# Nanobody replacements against the DNA polymerase III epsilon subunit

The target was the epsilon subunit of DNA polymerase III from Geovibrionaceae, possibly a single domain of it.

Target sequence: MFDIPFDQLTFTVFDTETTGMSPDKGARLLEIGAVKVKPGLVLDLQDSFCTLINPKAPIPYNAYSVHGISTAMVADKPEIKDVLPGFFSFTENTIIAAHNARFDCSFVSHHSAECCIVNPMTKIVDTVKLAKSAHSGLKSYSLGNLIHYFSMDIPLPDTYRHRALYDAAHTALLLTICLKKLAAQDICTMRHISKLPKSPIYLWQ

Starting nanobody (numbered sequentially, not by an antibody scheme): QLQLVESGGGLVQAGGSMRLSCAASRNINDSLVGWHRQAPGKQRELVAKILLGFAKYADSVKGRFTISRDNTKNTVYLQMNSLKVEDTAVYYCAAYVFWELKDYWGQGTQVTVSS

The predicted pose of the binder on its target:
């Protein structure tokens, strides 16, 4: 997989919403959203995964103020143990990517271990680091700043409310932008990506 | 270089229909593509845009105009129905290529709606 052109690969790009910043301090997943980037670097928003998750725990106001997910919205939603198998199945045979990937990795790993469900993922592409390599010198690599910088607002319906899916879609577009820029510089395989000075490939531990 | 060529414009009676085409010289599947128009003495305005199968429209054309794309032909369309005299303008196709940070414009096609 790493030695073929990355435009022949499928990527799963995902994002999460949580009750807090650290799973080790009791924060829990509230939402997973994921989309596919298919061969040819073709973003396919029809091939997506999105679910709200009942954390079985309070949602602090400071988390609610960021993502708008209330206890009422998740009260009838599945628990993480019932969500992870479907999410892992969705990621099969793909390269995994996320924006600020260590954050999302920590939550998935924590809940996977807690539920005694094997996490099949071993590596993840961090799109913050990828963007720093492809488009250096920006003030901020937050997803919001990059959306503004590239003018890459996807014209989604006004009723679209899946925050994690919305952010995953924009992260997937960012992934394609960065990979096309790097390919123009003859950086065209995941092996080449792994050799960048600050490698965007994070080992999932 | 990306070249955009508009076609399909002309004269049409009010209440009629017309389809504009924008042919691209290369693949634009992942580019933001829009139709803009400029009526005499007016500023250029966005009419419709499409990215990744999602479209948005100016309020003045909602329900009457439809933007679509055929990725196998590198072509974006604007289907215009229930045309009004106020739709008279030069219509321009534009594509924004994100990784180049660059807009590309066609030369425009005239649409004239007569009463």
């Amino acid at each position: 997989m790493f030695d073929i052109p990355f435009d022949q690969l499928t990527f799963t790009v995902f994002d999460t919403e949580t009750t807090g910043m650290s799973p080790d301090k009791g924060a829990r997943l509230l939402e997973i959203g994921a989309v596919k980037v298919k061969p040819g670097l073709v973003l396919d928003l029809q091939d997506s995964f999105c679910t709200l998750i009942n954390p079985k725990a309070p949602i602090p106001y400071n988390a609610y103020s960021v993502h708008g997910i209330s206890t009422a919205m998740v009260a009838d939603k599945p628990e993480i143990k019932d969500v992870l198998p479907g999410f892992f199945s969705f990621t099969e045979n793909t390269i995994i990517a996320a924006h600020n990937a260590r954050f999302d990795c920590s939550f998935v790993s924590h809940h996977s271990a807690e539920c005694c469900i094997v996490n099949p993922m071993t590596k993840i592409v961090d799109t913050v680091k990828l963007a720093k390599s492809a488009h250096s010198g920006l003030k901020s690599y937050s997803l919001g700043n990059l959306i503004h910088y590239f003018s890459m607002d996807i014209p989604l319906p006004d009723t679209y409310r899946h925050r994690a899916l919305y952010d995953a879609a924009h992260t997937a577009l960012l992934l394609t932008i960065c990979l096309k820029k790097l390919a123009a510089q003859d950086i065209c395989t995941m092996r080449h990506i792994s050799k960048l000075p600050k490698s965007p490939i994070y080992l999932w531990q | 270089q990306l070249q955009l060529v508009e076609s399909g414009g002309g004269l049409v009676q009010a209440g009629g229909s017309m389809r504009l085409s924008c042919a691209a010289s290369r693949n634009i599947n992942d580019s933001l593509v829009g139709w803009h128009r400029q009526a005499p003495g007016k500023q250029r305005e966005l009419v419709a845009k499409i990215l990744l199968g999602f479209a948005k429209y100016a309020d003045s054309v909602k329900g009457r105009f439809t933007i679509s794309r055929d990725n196998t032909k590198n072509t974006v369309y604007l289907q215009m129905n229930s045309l009004k005299v106020e739709d008279t303008a030069v219509y321009y196709c534009a594509a924004y290529v994100f990784w180049e940070l660059k807009d590309y414009w066609g030369q425009g096609t005239q649409v004239t709606v007569s009463s």

All structures and effects on binding were computed, so they are plausible estimates rather than measurements.

## Trial 1

Leu52→Trp + Phe54→Ile + Phe98→Tyr underperformed in silico against the starting design, which remained the reference. In CDR2, Trp52 traded target Ile154 for Val42 and Leu173, while the smaller Ile54 lost target Leu156 and Pro157. In CDR3, Tyr98 hydrogen-bonded to the backbone of target Asp153 but left Ser151 and Met152. The lost packing may have outweighed the gains, which included a salt bridge from binder Lys49 to target Asp153.

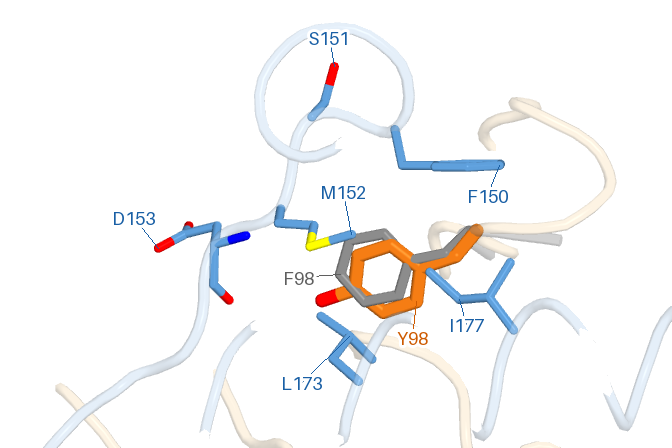
Phe98→Tyr, with the old side chain gray, the new one orange, and target residues including Met152, Asp153 and Ile177 blue. Here and below, any dashes link polar atoms that lie close in one sampled model; the discussion ignores those that don't recur across predictions.

## Trial 2

Phe54→Ile + Ala55→Trp + Tyr96→His gave a predicted loss. Ile54 again fell short of target Leu156 and Pro157, and Trp55, despite its bulk, only grazed target Pro155, as alanine had. In CDR3, His96 kept the hydrogen bond to the backbone of target Phe150 but no longer lay against that residue. Reduced nonpolar coverage was a plausible cause.

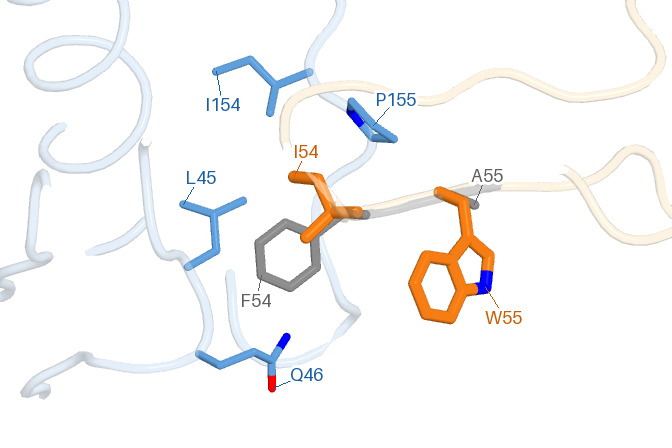
Phe54→Ile + Ala55→Trp near target Leu45 and Pro155, with the old binder laid onto the new pose.

## Trial 3

With Lys56→Glu + Leu101→Ile, the modelled interface improved, and this design became the reference. Glu56 in CDR2 still rested on target Pro155, and Ile101 in CDR3 on target Tyr149 and Phe150. Binder Lys49 gained both a salt bridge and a backbone hydrogen bond with target Asp153. That pairing may have offset Glu56's proximity to the like-charged Asp153, and the loss of packing on target Leu156 and Met152.

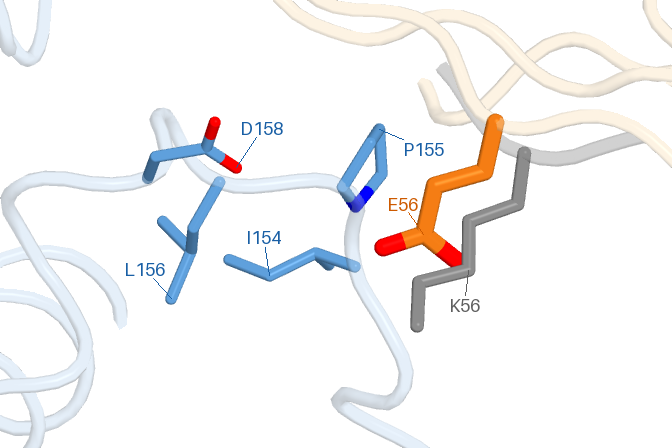
Lys56→Glu beside target Pro155, Leu156 and Asp158.

## Trial 4

Phe98→Met + Ile101→Thr was predicted to weaken binding greatly. In the reference, Phe98 lay against target Ile154, Leu173 and Ile177, and Ile101 against target Tyr149 and Phe150. The variant could not be placed reliably, so its contacts were unknown. A flexible chain and a small polar group may have covered these hydrophobic patches poorly.

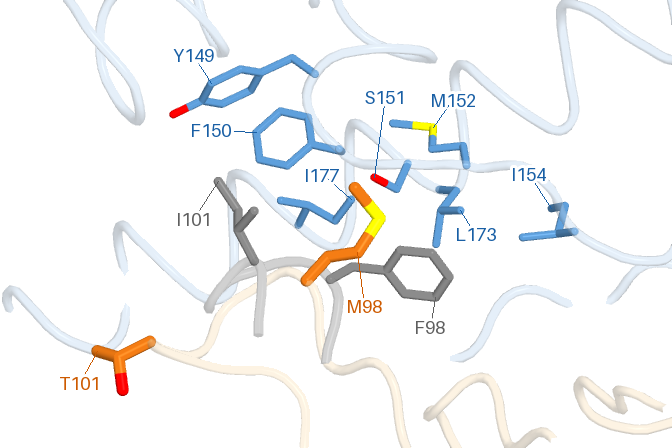
Phe98→Met + Ile101→Thr, overlaid on the reference pose near target Tyr149, Phe150 and Leu173.

## Trial 5

Asp30→Glu + Phe54→Met + Phe98→Leu brought a large predicted loss, with no dependable binding arrangement. Asp30 in CDR1 had formed a salt bridge with target Lys180, and Phe54 had covered target Leu45, Gln46, Pro155 and Pro157. Since glutamate preserved the charge, removing two aromatic rings seemed the likelier cause.

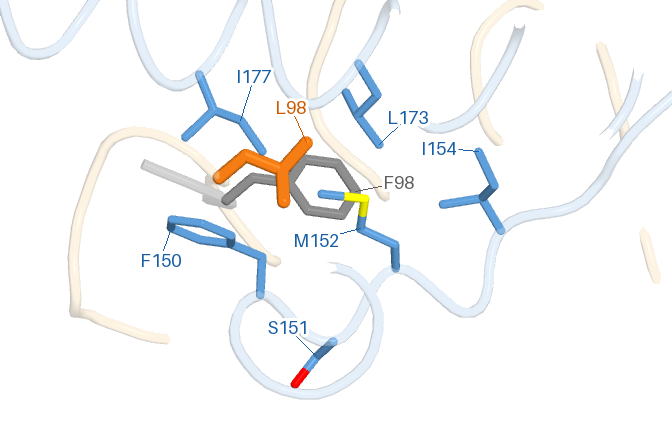
Phe98→Leu, overlaid on the reference pose near target Ile154, Leu173 and Ile177.

## Trial 6

Phe54→Asn + Trp99→Tyr underperformed severely in silico, leaving the binder's position uncertain. Asparagine put a polar amide where a ring had met the target's Leu45 and prolines. Tyrosine offered less surface than the CDR3 tryptophan that had leaned on target Ile177 and Lys180. Either could have been responsible.

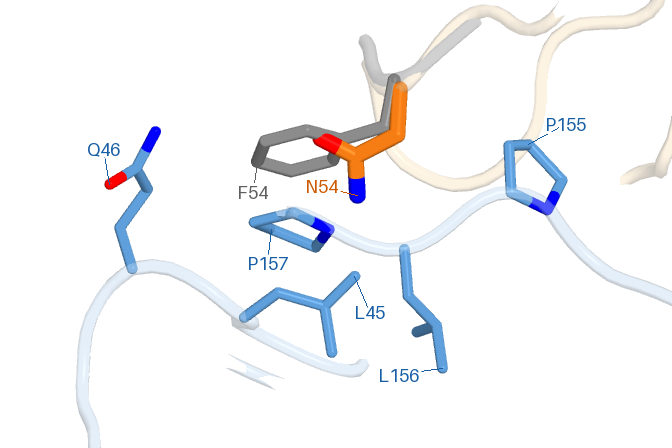
Phe54→Asn, overlaid on the reference pose near target Leu45, Pro155 and Pro157.

## Trial 7

The modelled interface deteriorated sharply with Tyr96→Asn + Phe98→Tyr, and no trustworthy pose emerged. Tyr96 had contacted target Phe150 and Ser151 while hydrogen-bonding to the Phe150 backbone, a reach asparagine probably lacked. Tyr98 added a hydroxyl, which is costly to bury among hydrophobic residues.

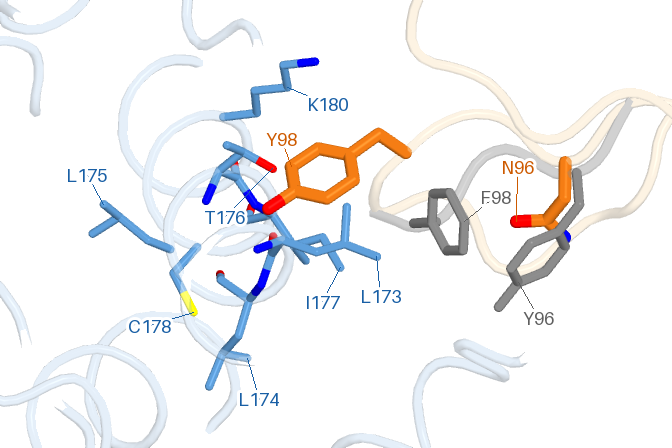
Tyr96→Asn + Phe98→Tyr, overlaid on the reference pose near target Leu173, Ile177 and Lys180.

## Trial 8

Leu51→Phe + Leu52→Gly + Trp99→Ala produced a steep predicted loss and no reliable complex. In CDR2, Leu51 had touched target Ile154 and Pro155, and Leu52 target Leu43. Glycine and alanine stripped away much nonpolar surface, a likely explanation, although the effect of Phe51 could not be separated.

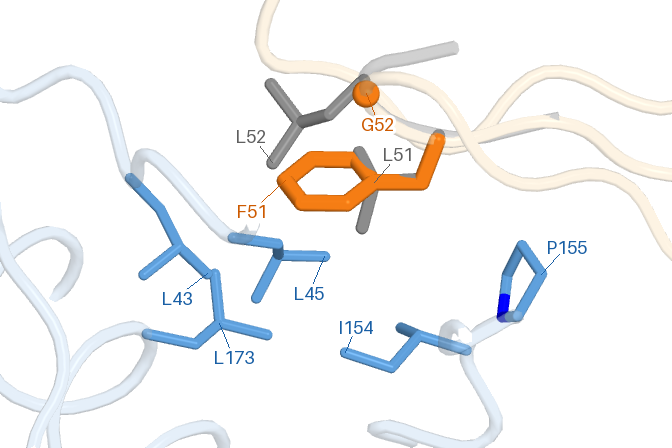
Leu51→Phe + Leu52→Gly, overlaid on the reference pose near target Leu43, Ile154 and Pro155.

## Trial 9

Asp30→Asn + Lys49→Thr + Leu52→Ile was predicted to weaken binding markedly, and its pose was unresolved. The first two replacements removed the charges that had paired with target Lys180 and Asp153. Losing both salt bridges seemed more consequential than reshaping the aliphatic side chain beside target Leu43.

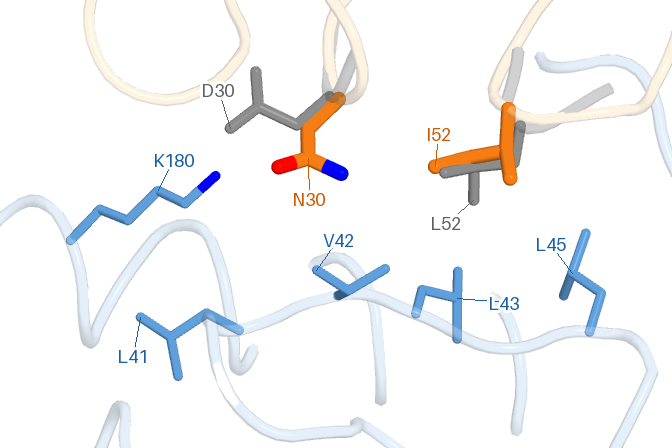
Asp30→Asn + Leu52→Ile, overlaid on the reference pose near target Leu43, Leu45 and Lys180.

## Trial 10

Glu56→Ser + Ile101→Leu underperformed the reference in silico. The short Ser56 scarcely reached target Pro155, whereas Leu101 retained target Tyr149 and Phe150. Binder Lys49 also lost its hydrogen bond to the backbone of target Asp153, and binder Phe98 slipped off target Ile154, suggesting a looser hold along this target loop.

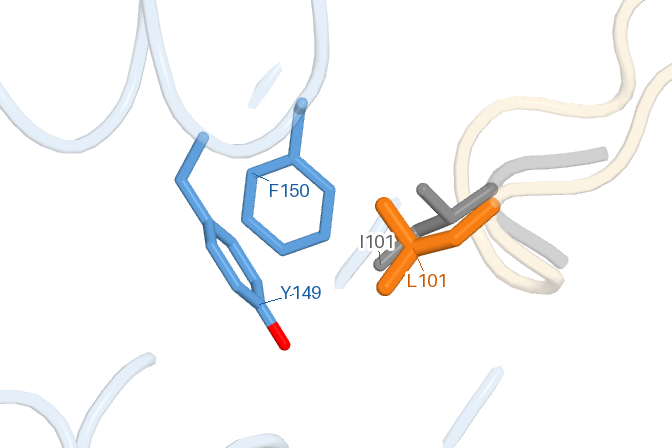
Ile101→Leu beside target Tyr149 and Phe150.

## Trial 11

A large predicted loss followed Ala55→Ser + Phe98→Val, with no convincing placement of the binder. Ala55 had only brushed target Pro155, so suspicion fell on Val98, probably too short to span target Ile154, Leu173 and Ile177 as the ring had.

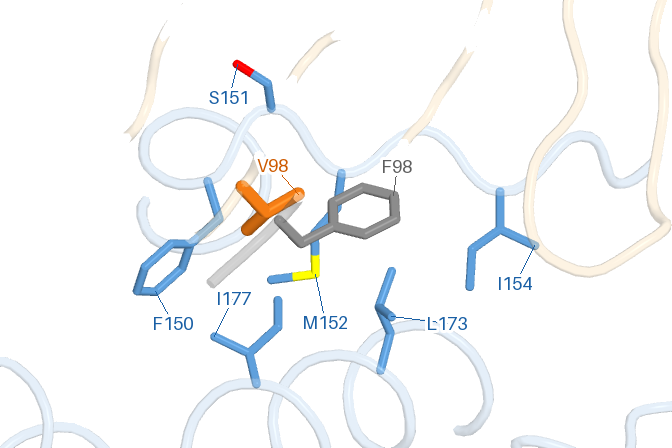
Phe98→Val with target Met152, Ile154, Leu173 and Ile177.

## Trial 12

Leu52→Ile + Ile101→Met outperformed the reference in silico, and both replacements were carried forward. Ile52 made lighter contact with target Leu43 than leucine had, and Met101 kept the same target partners, Tyr149 and Phe150. These contacts did not explain the gain.

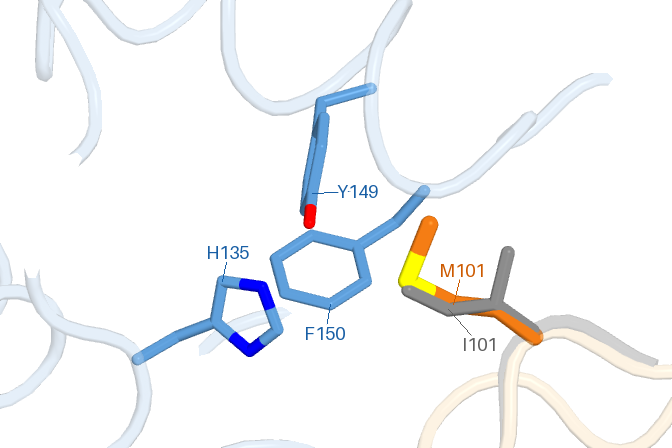
Ile101→Met beside target His135, Tyr149 and Phe150.

## Trial 13

Ser31→Ala + Leu51→Phe + Phe54→Tyr was predicted to strengthen binding greatly and became the reference. Phe51 kept target Ile154 and Pro155 and added Leu43 and Leu173, bridging a loop, a strand and a helix. Tyr54 hydrogen-bonded to target Gln46 and regained Leu156. Elsewhere, binder Ile52 reached target Leu45, and binder Trp99 spread onto target Lys181 and Ala184. Residue 31 in CDR1 made no steady contact in either form, so the two rings were the likelier contributors, though neither was tested alone.

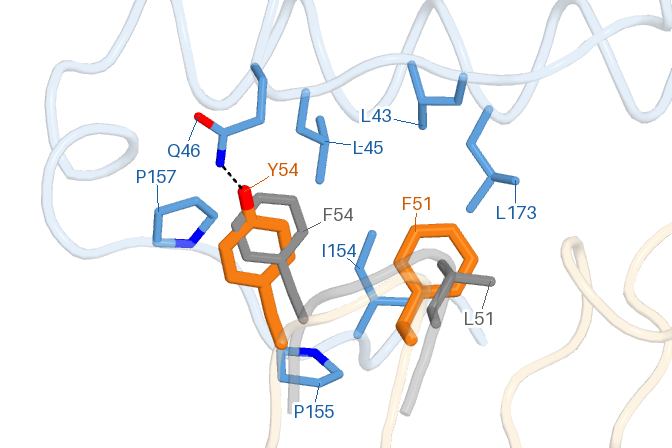
Leu51→Phe + Phe54→Tyr among target Leu43, Gln46, Pro155 and Leu173.

## Trial 14

With Ile52→Trp + Tyr96→Trp, the modelled interface deteriorated, and the reference stood. Trp52 gained a hydrogen bond to the backbone of target Leu43 but exchanged packing against Leu43 and Leu45 for the polar Asp44 and Gln46. Trp96 reproduced tyrosine's contacts, which pointed tentatively to the poorer hydrophobic match at binder position 52.

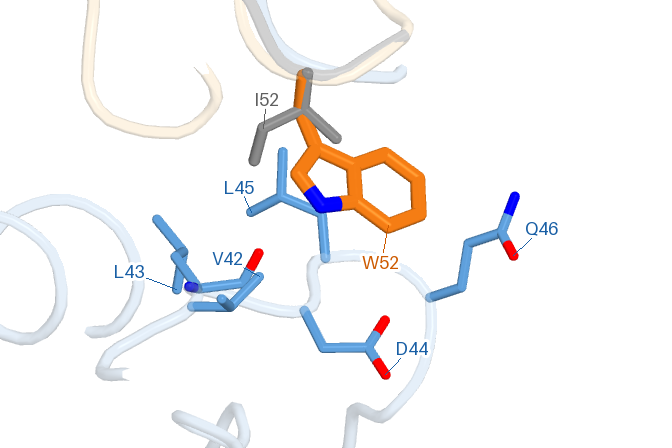
Ile52→Trp beside target Leu43, Asp44, Leu45 and Gln46.

## Trial 15

Phe51→Val + Glu56→Asp + Phe98→Pro underperformed by a wide margin in silico and yielded no credible pose. Both rings had contacted target Ile154 and Leu173, so their removal probably hollowed out the interface. Proline may also have distorted CDR3, and Asp56 offered less reach toward target Pro155.

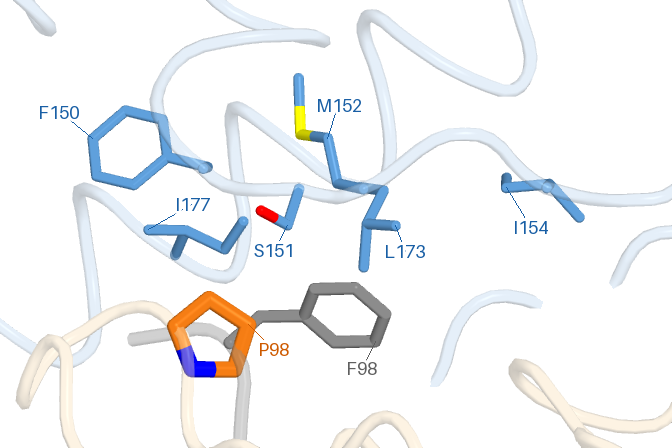
Phe98→Pro with target Met152, Ile154, Leu173 and Ile177.

## Trial 16

Phe51→Met + Glu56→Leu gave a heavy predicted loss, and the new contacts could not be established. Methionine, though hydrophobic, may have been a poor substitute for the flat ring between target Leu43 and Ile154. Leu56 removed a charge beside target Pro155, which could also have mattered.

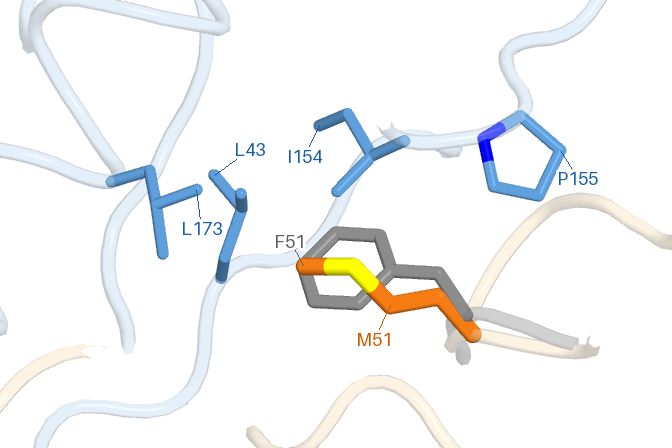
Phe51→Met, overlaid on the reference pose near target Leu43, Ile154, Pro155 and Leu173.

## Trial 17

Phe51→Arg + Phe98→Leu was predicted to weaken binding drastically, with no well-defined complex. Arginine introduced a charge where Phe51 had sat among nonpolar residues. Leucine presumably filled less of the space that Phe98 had occupied against target Met152, Ile154, Leu173 and Ile177.

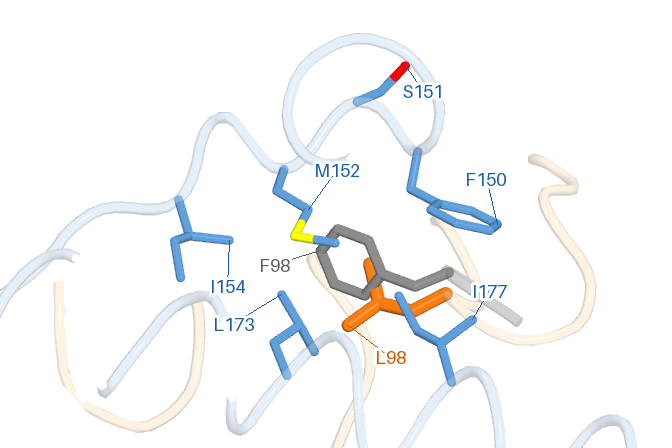
Phe98→Leu, overlaid on the reference pose near target Met152, Ile154, Leu173 and Ile177.

## Final design and target preferences

The best design came from trial 13 and far outperformed the start in silico, with a confidently predicted interface. It carried Ser31→Ala + Leu51→Phe + Leu52→Ile + Phe54→Tyr + Lys56→Glu + Leu101→Met.

Final sequence: QLQLVESGGGLVQAGGSMRLSCAASRNINDALVGWHRQAPGKQRELVAKIFIGYAEYADSVKGRFTISRDNTKNTVYLQMNSLKVEDTAVYYCAAYVFWEMKDYWGQGTQVTVSS

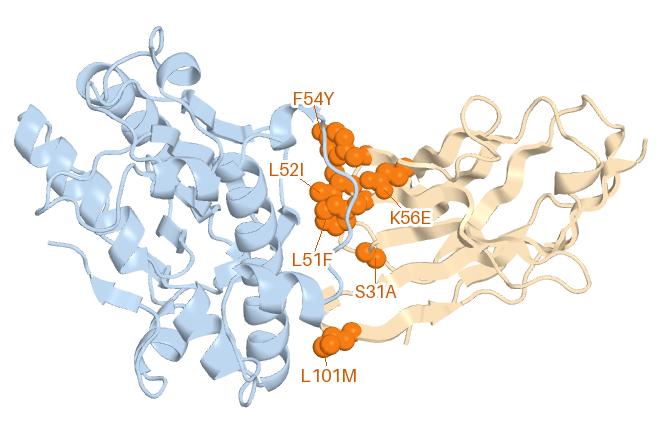
The final complex, with the target pale blue, the binder pale orange and side chains that differ from the start as orange spheres.

The predictions favored an aromatic core, with binder Phe51 and Phe98 sharing the hydrophobic surface around target Ile154 and Leu173, and binder Trp99 lying along the target helix from Ile177 to Ala184. At binder positions 54 and 96, they favored tyrosines that combined packing with hydrogen bonds, to target Gln46 and the Phe150 backbone respectively.

Around these rings, the preferred binder paired an acidic Asp30 with target Lys180 and a basic Lys49 with target Asp153, and kept Glu56 against target Pro155. Medium-sized hydrophobic side chains suited the remaining sites: Ile52 against target Leu43 and Leu45, and Met101 against target Tyr149 and Phe150.

The predictions disfavored designs that replaced binder Phe51 or Phe98, shrank the side chains at 54, 96 or 99, neutralized both salt bridges, or put tryptophan or glycine at 52. Because every trial combined replacements, these preferences for individual positions remained inferences.